Changing a minibinder against a bacterial fumarate hydratase

The starting design was a 71-residue minibinder that laid its β-strands against a bacterial anaerobic class I fumarate hydratase.

Target sequence: MKTVTLPMKKEDLAALEAGQEVLLSGPVYTARDRVHKIIFEEITRARRENRQPKLPFPLRGQTIYYCGPTPTPPGQIIGAAGPTTSSRMDPYTPILLEAGLQAVIGKGKRSPEVQAAFARFGAVYFITYGGCGALLASHVFRVEPIAFPELGPEAVWKLDILDFPARVGIDARGGKLRNL

Starting binder: MKVTVDVGDLRVTFELLKNEIVARVFDKDGKVLYMIIFTRKLKRISLAVRNKDGTYKYVHFDAKKKEITVN

Predicted complex (target, then binder):
């Protein structure tokens, strides 16, 4: 397995190939449907107004994990932390990639338009295991609240992860995992 | 299974998983100083080590290749 540190250096990003099993270490931001819509609308509005978008966290060079962790049990730092279905974020994904988002972690297929967007903007789609939320949570060592606590499970958290298991679904050159 | 021990001002936890042992070392403020993952056959050892500025460095030991990487 290949170890990958987030945010990725340019050479490490370019070396990833669809189908590779990877272990991810570094910060990621959780975001689901509602947060993606908020970010999308802010970027769109900022472009119309010719200004910098006011985002809840930096996008450039960062990784989003499509995840809403369950409530944290006593004595633990995070609840179950499995991915949600990535295609729910398809409407928003091209604009976030264009804004510099380096990678996303999720599960499932992406639309042809989103697949093309990963290649166009040189970003990576990682897939991880949908049924293993407790195992995935064991690879998280720090949780920081970032934004939208009122959204509950859809709040933005910054997670610091170590050896988080994933596979390259779409690489930065448009290579795609078969059966994705 | 999770085991906790205090060593001075540090709290150390070990979590036994199917294929891994996860150790975390917390400072007196409850922040993680180190996280260590041992694969059960010790084929890989991985560390997250906290810098002064609150960011982390990552150290990976691959026992099969006899290689260490630091990022």
């Amino acid at each position: 397995m290949k170890t990958v540190t987030l945010p990725m250096k340019k050479e490490d990003l370019a070396a990833l190939e669809a189908g590779q099993e990877v272990l991810l270490s570094g910060p990621v931001y959780t975001a689901r449907d509602r947060v993606h819509k908020i970010i999308f609308e802010e970027i769109t509005r900022a472009r119309r107004e010719n200004r910098q978008p006011k985002l809840p966290f930096p996008l450039r060079g960062q990784t989003i994990y499509y995840c809403g962790p369950t409530p944290t049990p006593p004595g633990q730092i995070i609840g179950a932390a499995g991915p949600t279905t990535s295609s729910r974020m398809d409407p928003y994904t091209p604009i976030l990639l264009e804004a510099g988002l380096q990678a996303v972690i999720g599960k499932g297929k992406r639309s042809p338009e989103v697949q093309a967007a990963f290649a166009r903007f040189g970003a990576v789609y990682f897939i991880t295991y949908g049924g293993c939320g407790a195992l995935l949570a064991s690879h998280v060592f720090r949780v920081e609240p970032i934004a939208f606590p009122e959204l509950g499970p859809e709040a933005v958290w910054k997670l610091d992860i170590l050896d988080f298991p994933a596979r390259v679904g779409i690489d930065a050159r448009g290579g795609k995992l078969r059966n994705l | 299974m999770k085991v906790t021990v205090d060593v001075g001002d540090l709290r150390v936890t070990f979590e036994l998983l199917k294929n891994e042992i996860v150790a975390r070392v917390f400072d007196k403020d409850g922040k993680v100083l180190y996280m260590i993952i041992f694969t059960r056959k010790l084929k890989r050892i991985s560390l997250a080590v906290r810098n002064k500025d609150g960011t982390y460095k990552y150290v990976h030991f691959d026992a099969k290749k006899k290689e260490i990487t630091v990022n």

The binder's Met35, Ile37, Ala48 and Tyr58 covered a hydrophobic patch formed by target Phe141 and Leu162. Its Glu15, Glu20 and Arg24 hydrogen-bonded to the target segment from Ser138 to Val140, while its Arg44, Ser46 and His60 gathered around target Asp163. All structures and effects on binding were computed, and none was tested by experiment. Each mutant of the binder was compared with its parent, the best design up to that point.

1. The first mutant had methionine in place of Leu47, a strand 5 residue that only grazed target Leu162. Predicted affinity increased, and the mutant became the parent. Methionine made equally little contact, and binder Tyr58 lost its packing on target Thr5, so the contacts did not explain the gain.

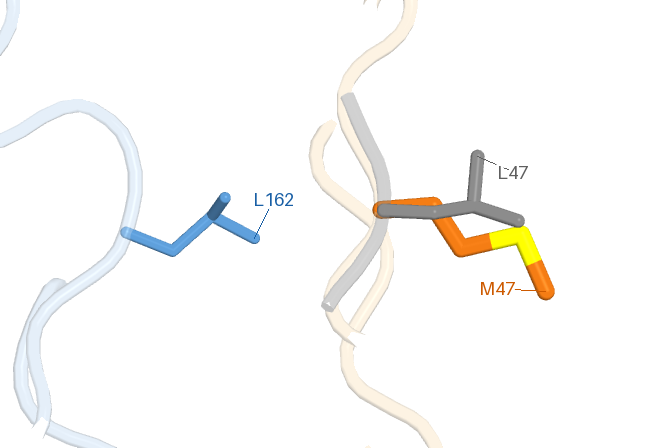
Methionine (orange) in place of Leu47 (gray), with target Leu162 (blue). Dashes in these pictures mark polar contacts in a single prediction; the text follows the consensus of the predictions, so the two can differ.

2. Alanine in place of Ser46 was combined with arginine in place of His60. Both old residues hydrogen-bonded to target Asp163, and they rested on target Leu162 and Thr3, respectively. Computed binding went down. The new residues kept that packing, and Arg60 formed a salt bridge with target Asp163 and a hydrogen bond to target Ser25. However, the serine's hydrogen bond was gone, as was that from binder Glu15 to target Ser138. These losses may have outweighed the gains, but neither change was tested alone.

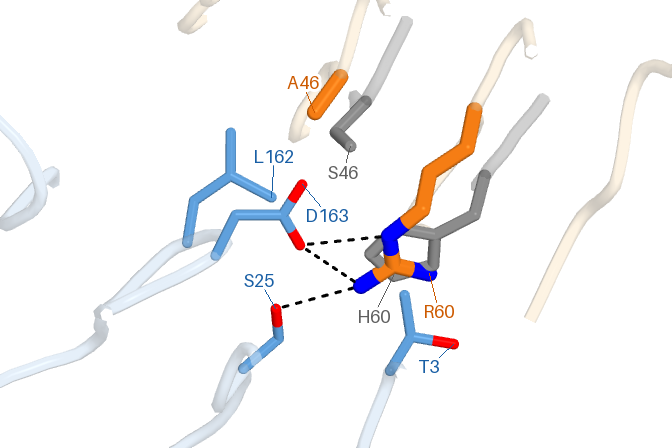
Alanine in place of Ser46 and arginine in place of His60, with target Thr3, Ser25, Leu162 and Asp163.

3. Alanine was put in place of Arg44, which lay against target Leu23 and formed a salt bridge with target Asp163. The change was predicted to impair binding severely. No reliable bound arrangement emerged, suggesting that this parent depended on the arginine's charge or reach.

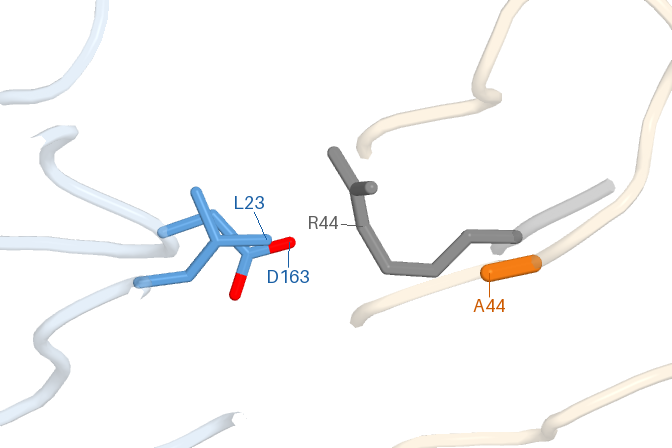
Alanine in place of Arg44, with target Leu23 and Asp163.

4. This mutant carried methionine in place of Glu20, a hydrogen-bond partner of target His139, and proline in place of Arg44, the salt-bridge partner of target Asp163. Predicted affinity decreased sharply, and the binder could not be placed with confidence. Both polar side chains were gone and proline tends to disrupt strands, so either change could have been responsible.

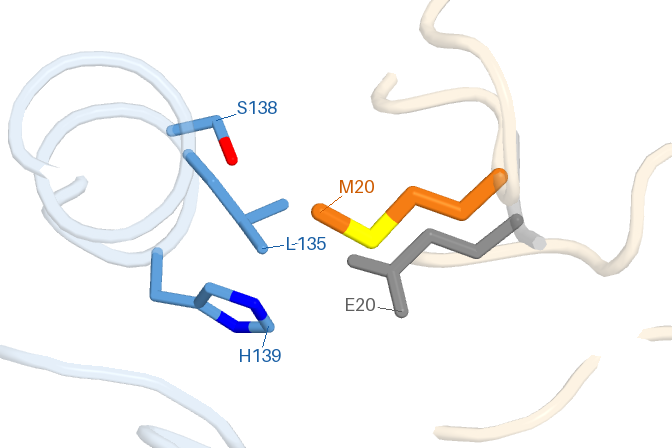
Methionine in place of Glu20, with target Leu135, Ser138 and His139.

5. Strand 3 received tyrosine in place of Glu20 and asparagine in place of Arg24. The glutamate had hydrogen-bonded to target His139, and the arginine to the backbone of target Ser138 and Val140. Together the changes lowered computed binding. Tyr20 packed against target Leu135 and His139, Asn24 merely brushed target Ile77 and Phe141, and binder Glu15 lost its bond to target Ser138. The added packing probably could not replace the missing hydrogen bonds.

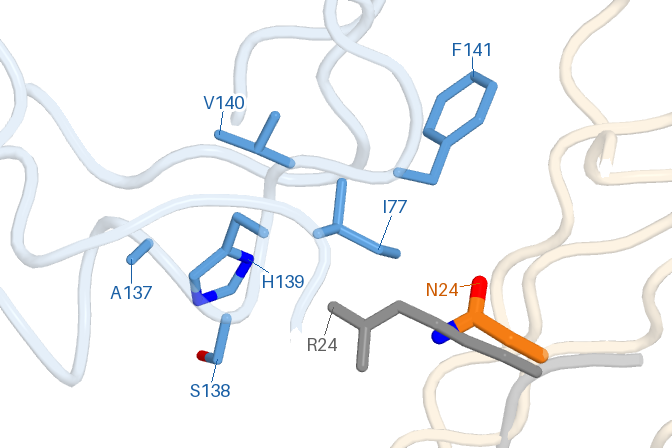
Asparagine in place of Arg24, with target Ile77 and Ala137 through Phe141.

6. Asparagine was tried in place of His60, which touched target Thr3 and hydrogen-bonded to target Asp163. Predicted affinity decreased. Asn60 kept the threonine contact but not the hydrogen bond, perhaps because it was too short to engage the carboxylate.

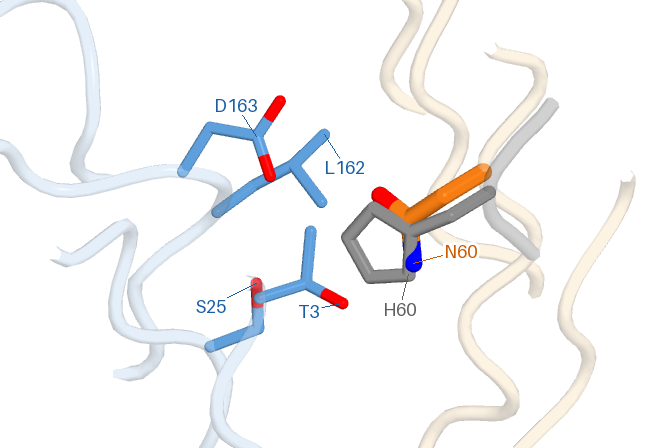
Asparagine in place of His60, with target Thr3 and Asp163.

7. Isoleucine in place of Arg44 put a branched hydrophobic residue where the arginine had met target Leu23 and Asp163. Computed binding went down steeply, leaving no dependable model of the complex. Hydrophobic bulk apparently could not stand in for the salt bridge in this parent.

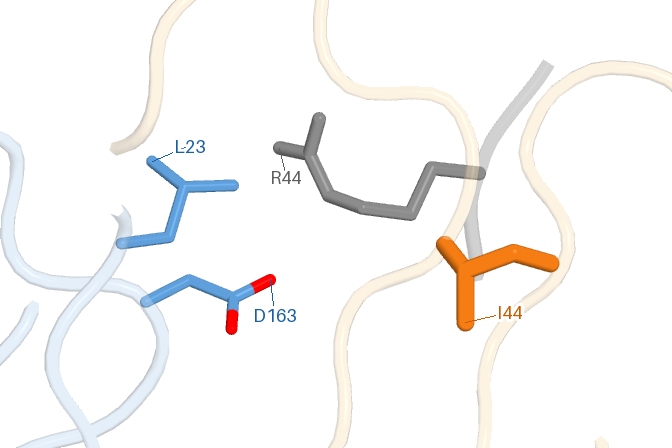
Isoleucine in place of Arg44, overlaid on the parent's pose, with target Leu23 and Asp163.

8. With serine in place of Arg44, the same site by target Leu23 and Asp163 received a small polar residue. A large decrease in predicted affinity followed. The binder's position was again uncertain, and a short, neutral side chain seemed a poor substitute for a long, charged one.

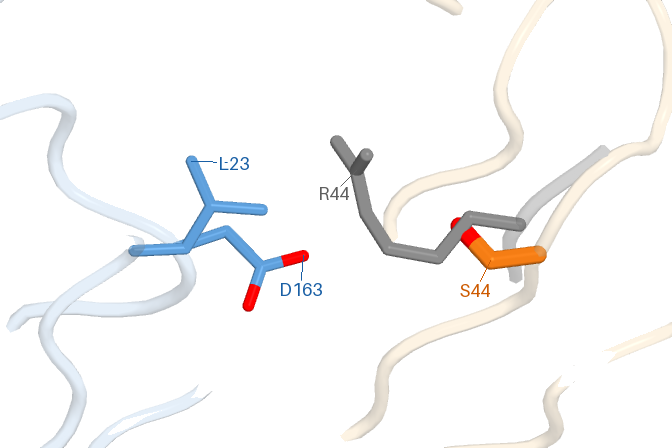
Serine in place of Arg44, with target Leu23 and Asp163.

9. Histidine in place of Thr39, which had no consistent target contact, was paired with asparagine in place of His60, the neighbor of target Thr3 and Asp163. The pair was predicted to improve binding, and both changes were carried forward. From strand 4, His39 packed against target Asp163 and hydrogen-bonded to it, while Asn60 made only glancing contacts. Binder Leu42 met target Met1, and binder Arg44 left target Leu23. Since Asn60 alone had been unfavorable in mutant 6, the gain pointed to His39, which probably served as a new partner for the aspartate.

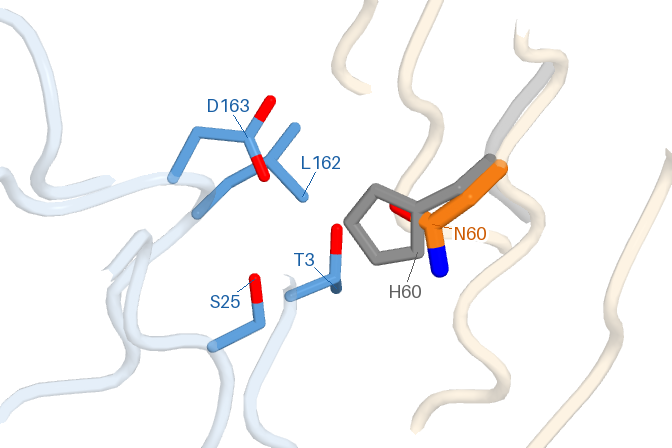
Asparagine in place of His60, with target Thr3, Ser25, Leu162 and Asp163.

10. Isoleucine in place of Arg44 was tried again in the new parent, where the arginine only skimmed target Thr3. Computed binding went up, and the change was kept. Ile44 likewise hardly touched the target, but binder Ile37 gained packing on target His139 and binder His39 on target Leu23, while contacts with target Ile77 were lost. The contrast with mutant 7 suggested that His39 had made the arginine dispensable, and isoleucine, which favors β-strands, may then have steadied the sheet.

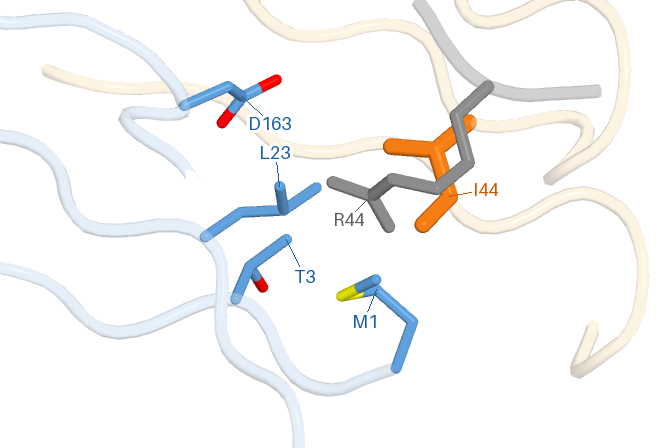
Isoleucine in place of Arg44, with target Met1, Thr3, Leu23 and Asp163.

11. The next mutant had valine in place of Ala48, which sat against target Phe141 and Leu162, and aspartate in place of Asn60, which touched target Thr3. Predicted affinity decreased greatly, and no trustworthy complex was obtained. Valine may have crowded the hydrophobic patch, or the new negative charge may have repelled target Asp163; the two effects could not be separated.

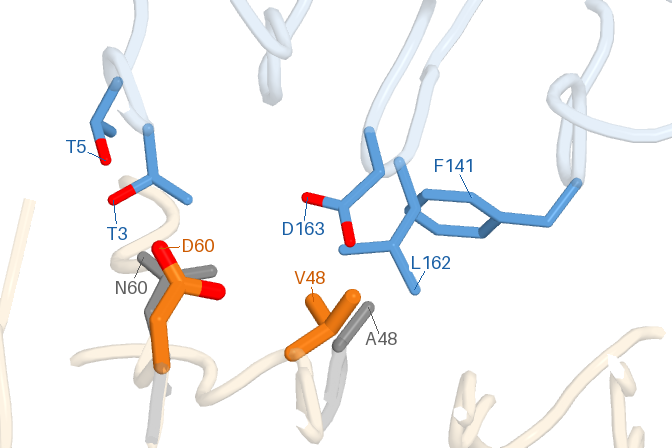
Valine in place of Ala48 and aspartate in place of Asn60, overlaid on the parent's pose, with target Thr3, Phe141, Leu162 and Asp163.

12. Arginine was introduced in place of Tyr58, a strand 6 residue spanning target Ser25, Gly26, Phe141 and Leu162. This was predicted to impair binding. Arg58 retained only the serine and leucine contacts, and binder His39, Ala48 and Asn60 each lost some packing. A flat aromatic ring probably fitted this surface better than a flexible, charged chain.

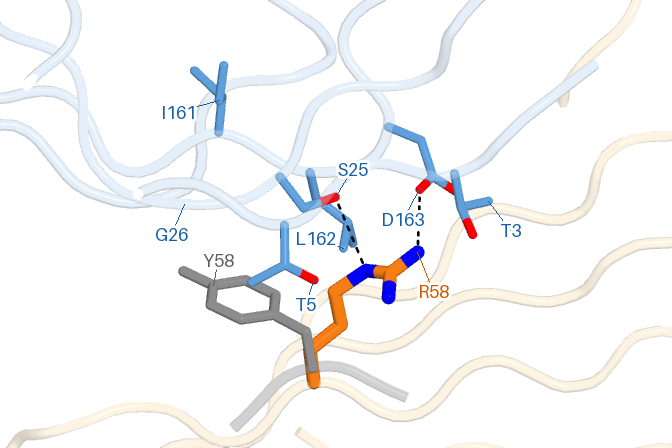
Arginine in place of Tyr58, with target Ser25, Gly26 and Leu162.

13. Aspartate in place of Glu20 accompanied alanine in place of Ile37. The glutamate had hydrogen-bonded to target His139, and the isoleucine had rested on target His139 and Leu162. Computed binding fell far below the parent's, and the binder found no convincing placement. Shortening both side chains may have left the target histidine unsupported, though the share of each was unknown.

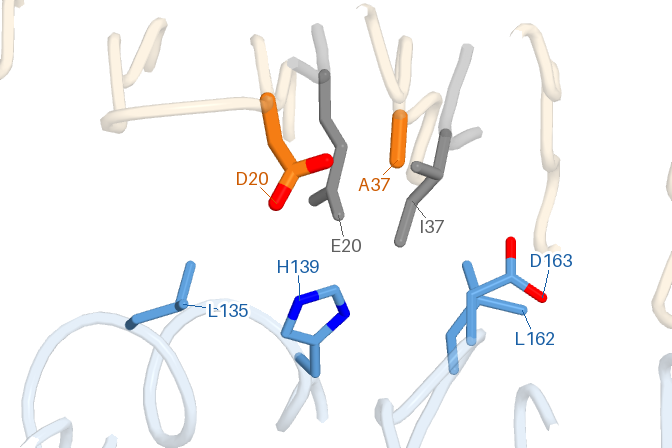
Aspartate in place of Glu20 and alanine in place of Ile37, with target His139 and Leu162.

14. Leucine in place of Ile37 altered only the branching of the side chain lying on target His139 and Leu162. Predicted affinity decreased. Leu37 kept the histidine contact but lost the leucine contact, and binder Glu20 no longer hydrogen-bonded to target His139. Shape, as well as hydrophobicity, appeared to matter here.

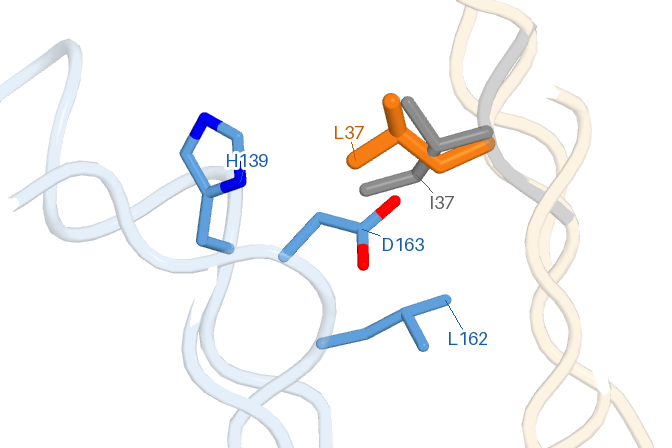
Leucine in place of Ile37, with target His139, Leu162 and Asp163.

15. Isoleucine was put in place of Arg24, which hydrogen-bonded to the backbone of target Ser138 and Val140. Computed binding went down sharply. Ile24 scarcely reached target Ile77, and binder His39 lost its packing on target Leu23. New contacts from binder Phe26 to target Ile77 and binder Asn71 to target Thr5 did not compensate. Like the asparagine in mutant 5, isoleucine probably fell short because this site needed a long hydrogen-bond donor.

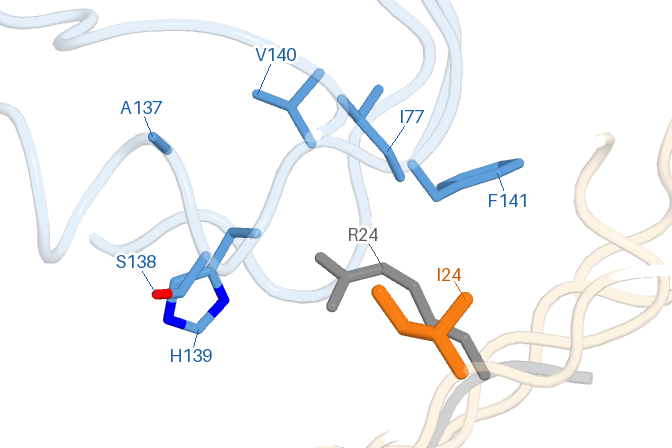
Isoleucine in place of Arg24, with target Ile77, Ser138 and Val140.

The best design was mutant 10, with methionine in place of Leu47, histidine in place of Thr39, asparagine in place of His60 and isoleucine in place of Arg44. Its interface was modeled with confidence, and its predicted binding was far better than that of the starting design.

Final binder: MKVTVDVGDLRVTFELLKNEIVARVFDKDGKVLYMIIFHRKLKIISMAVRNKDGTYKYVNFDAKKKEITVN

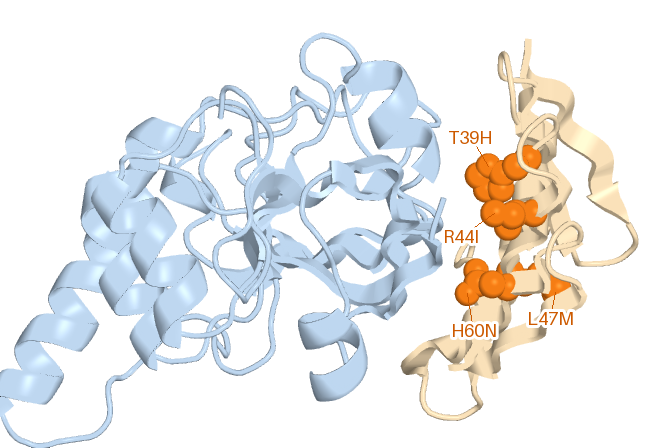
The final complex, with the target pale blue, the binder pale orange and the side chains that differ from the start as orange spheres.

Overall, the predictions favored a close-fitting hydrophobic cover for target Phe141 and Leu162, supplied by binder Met35, a β-branched Ile37, an aromatic Tyr58 and probably a small residue at 48. Along target Ser138 to Val140 they favored long polar side chains, most clearly binder Arg24, accompanied by Glu15 and Glu20. Target Asp163 was best served by hydrogen bonds from binder His39 and Ser46. The predictions argued against shortening binder Arg24, reshaping Ile37, replacing the ring of Tyr58 with a charged chain, or removing a partner of target Asp163 before another was in place.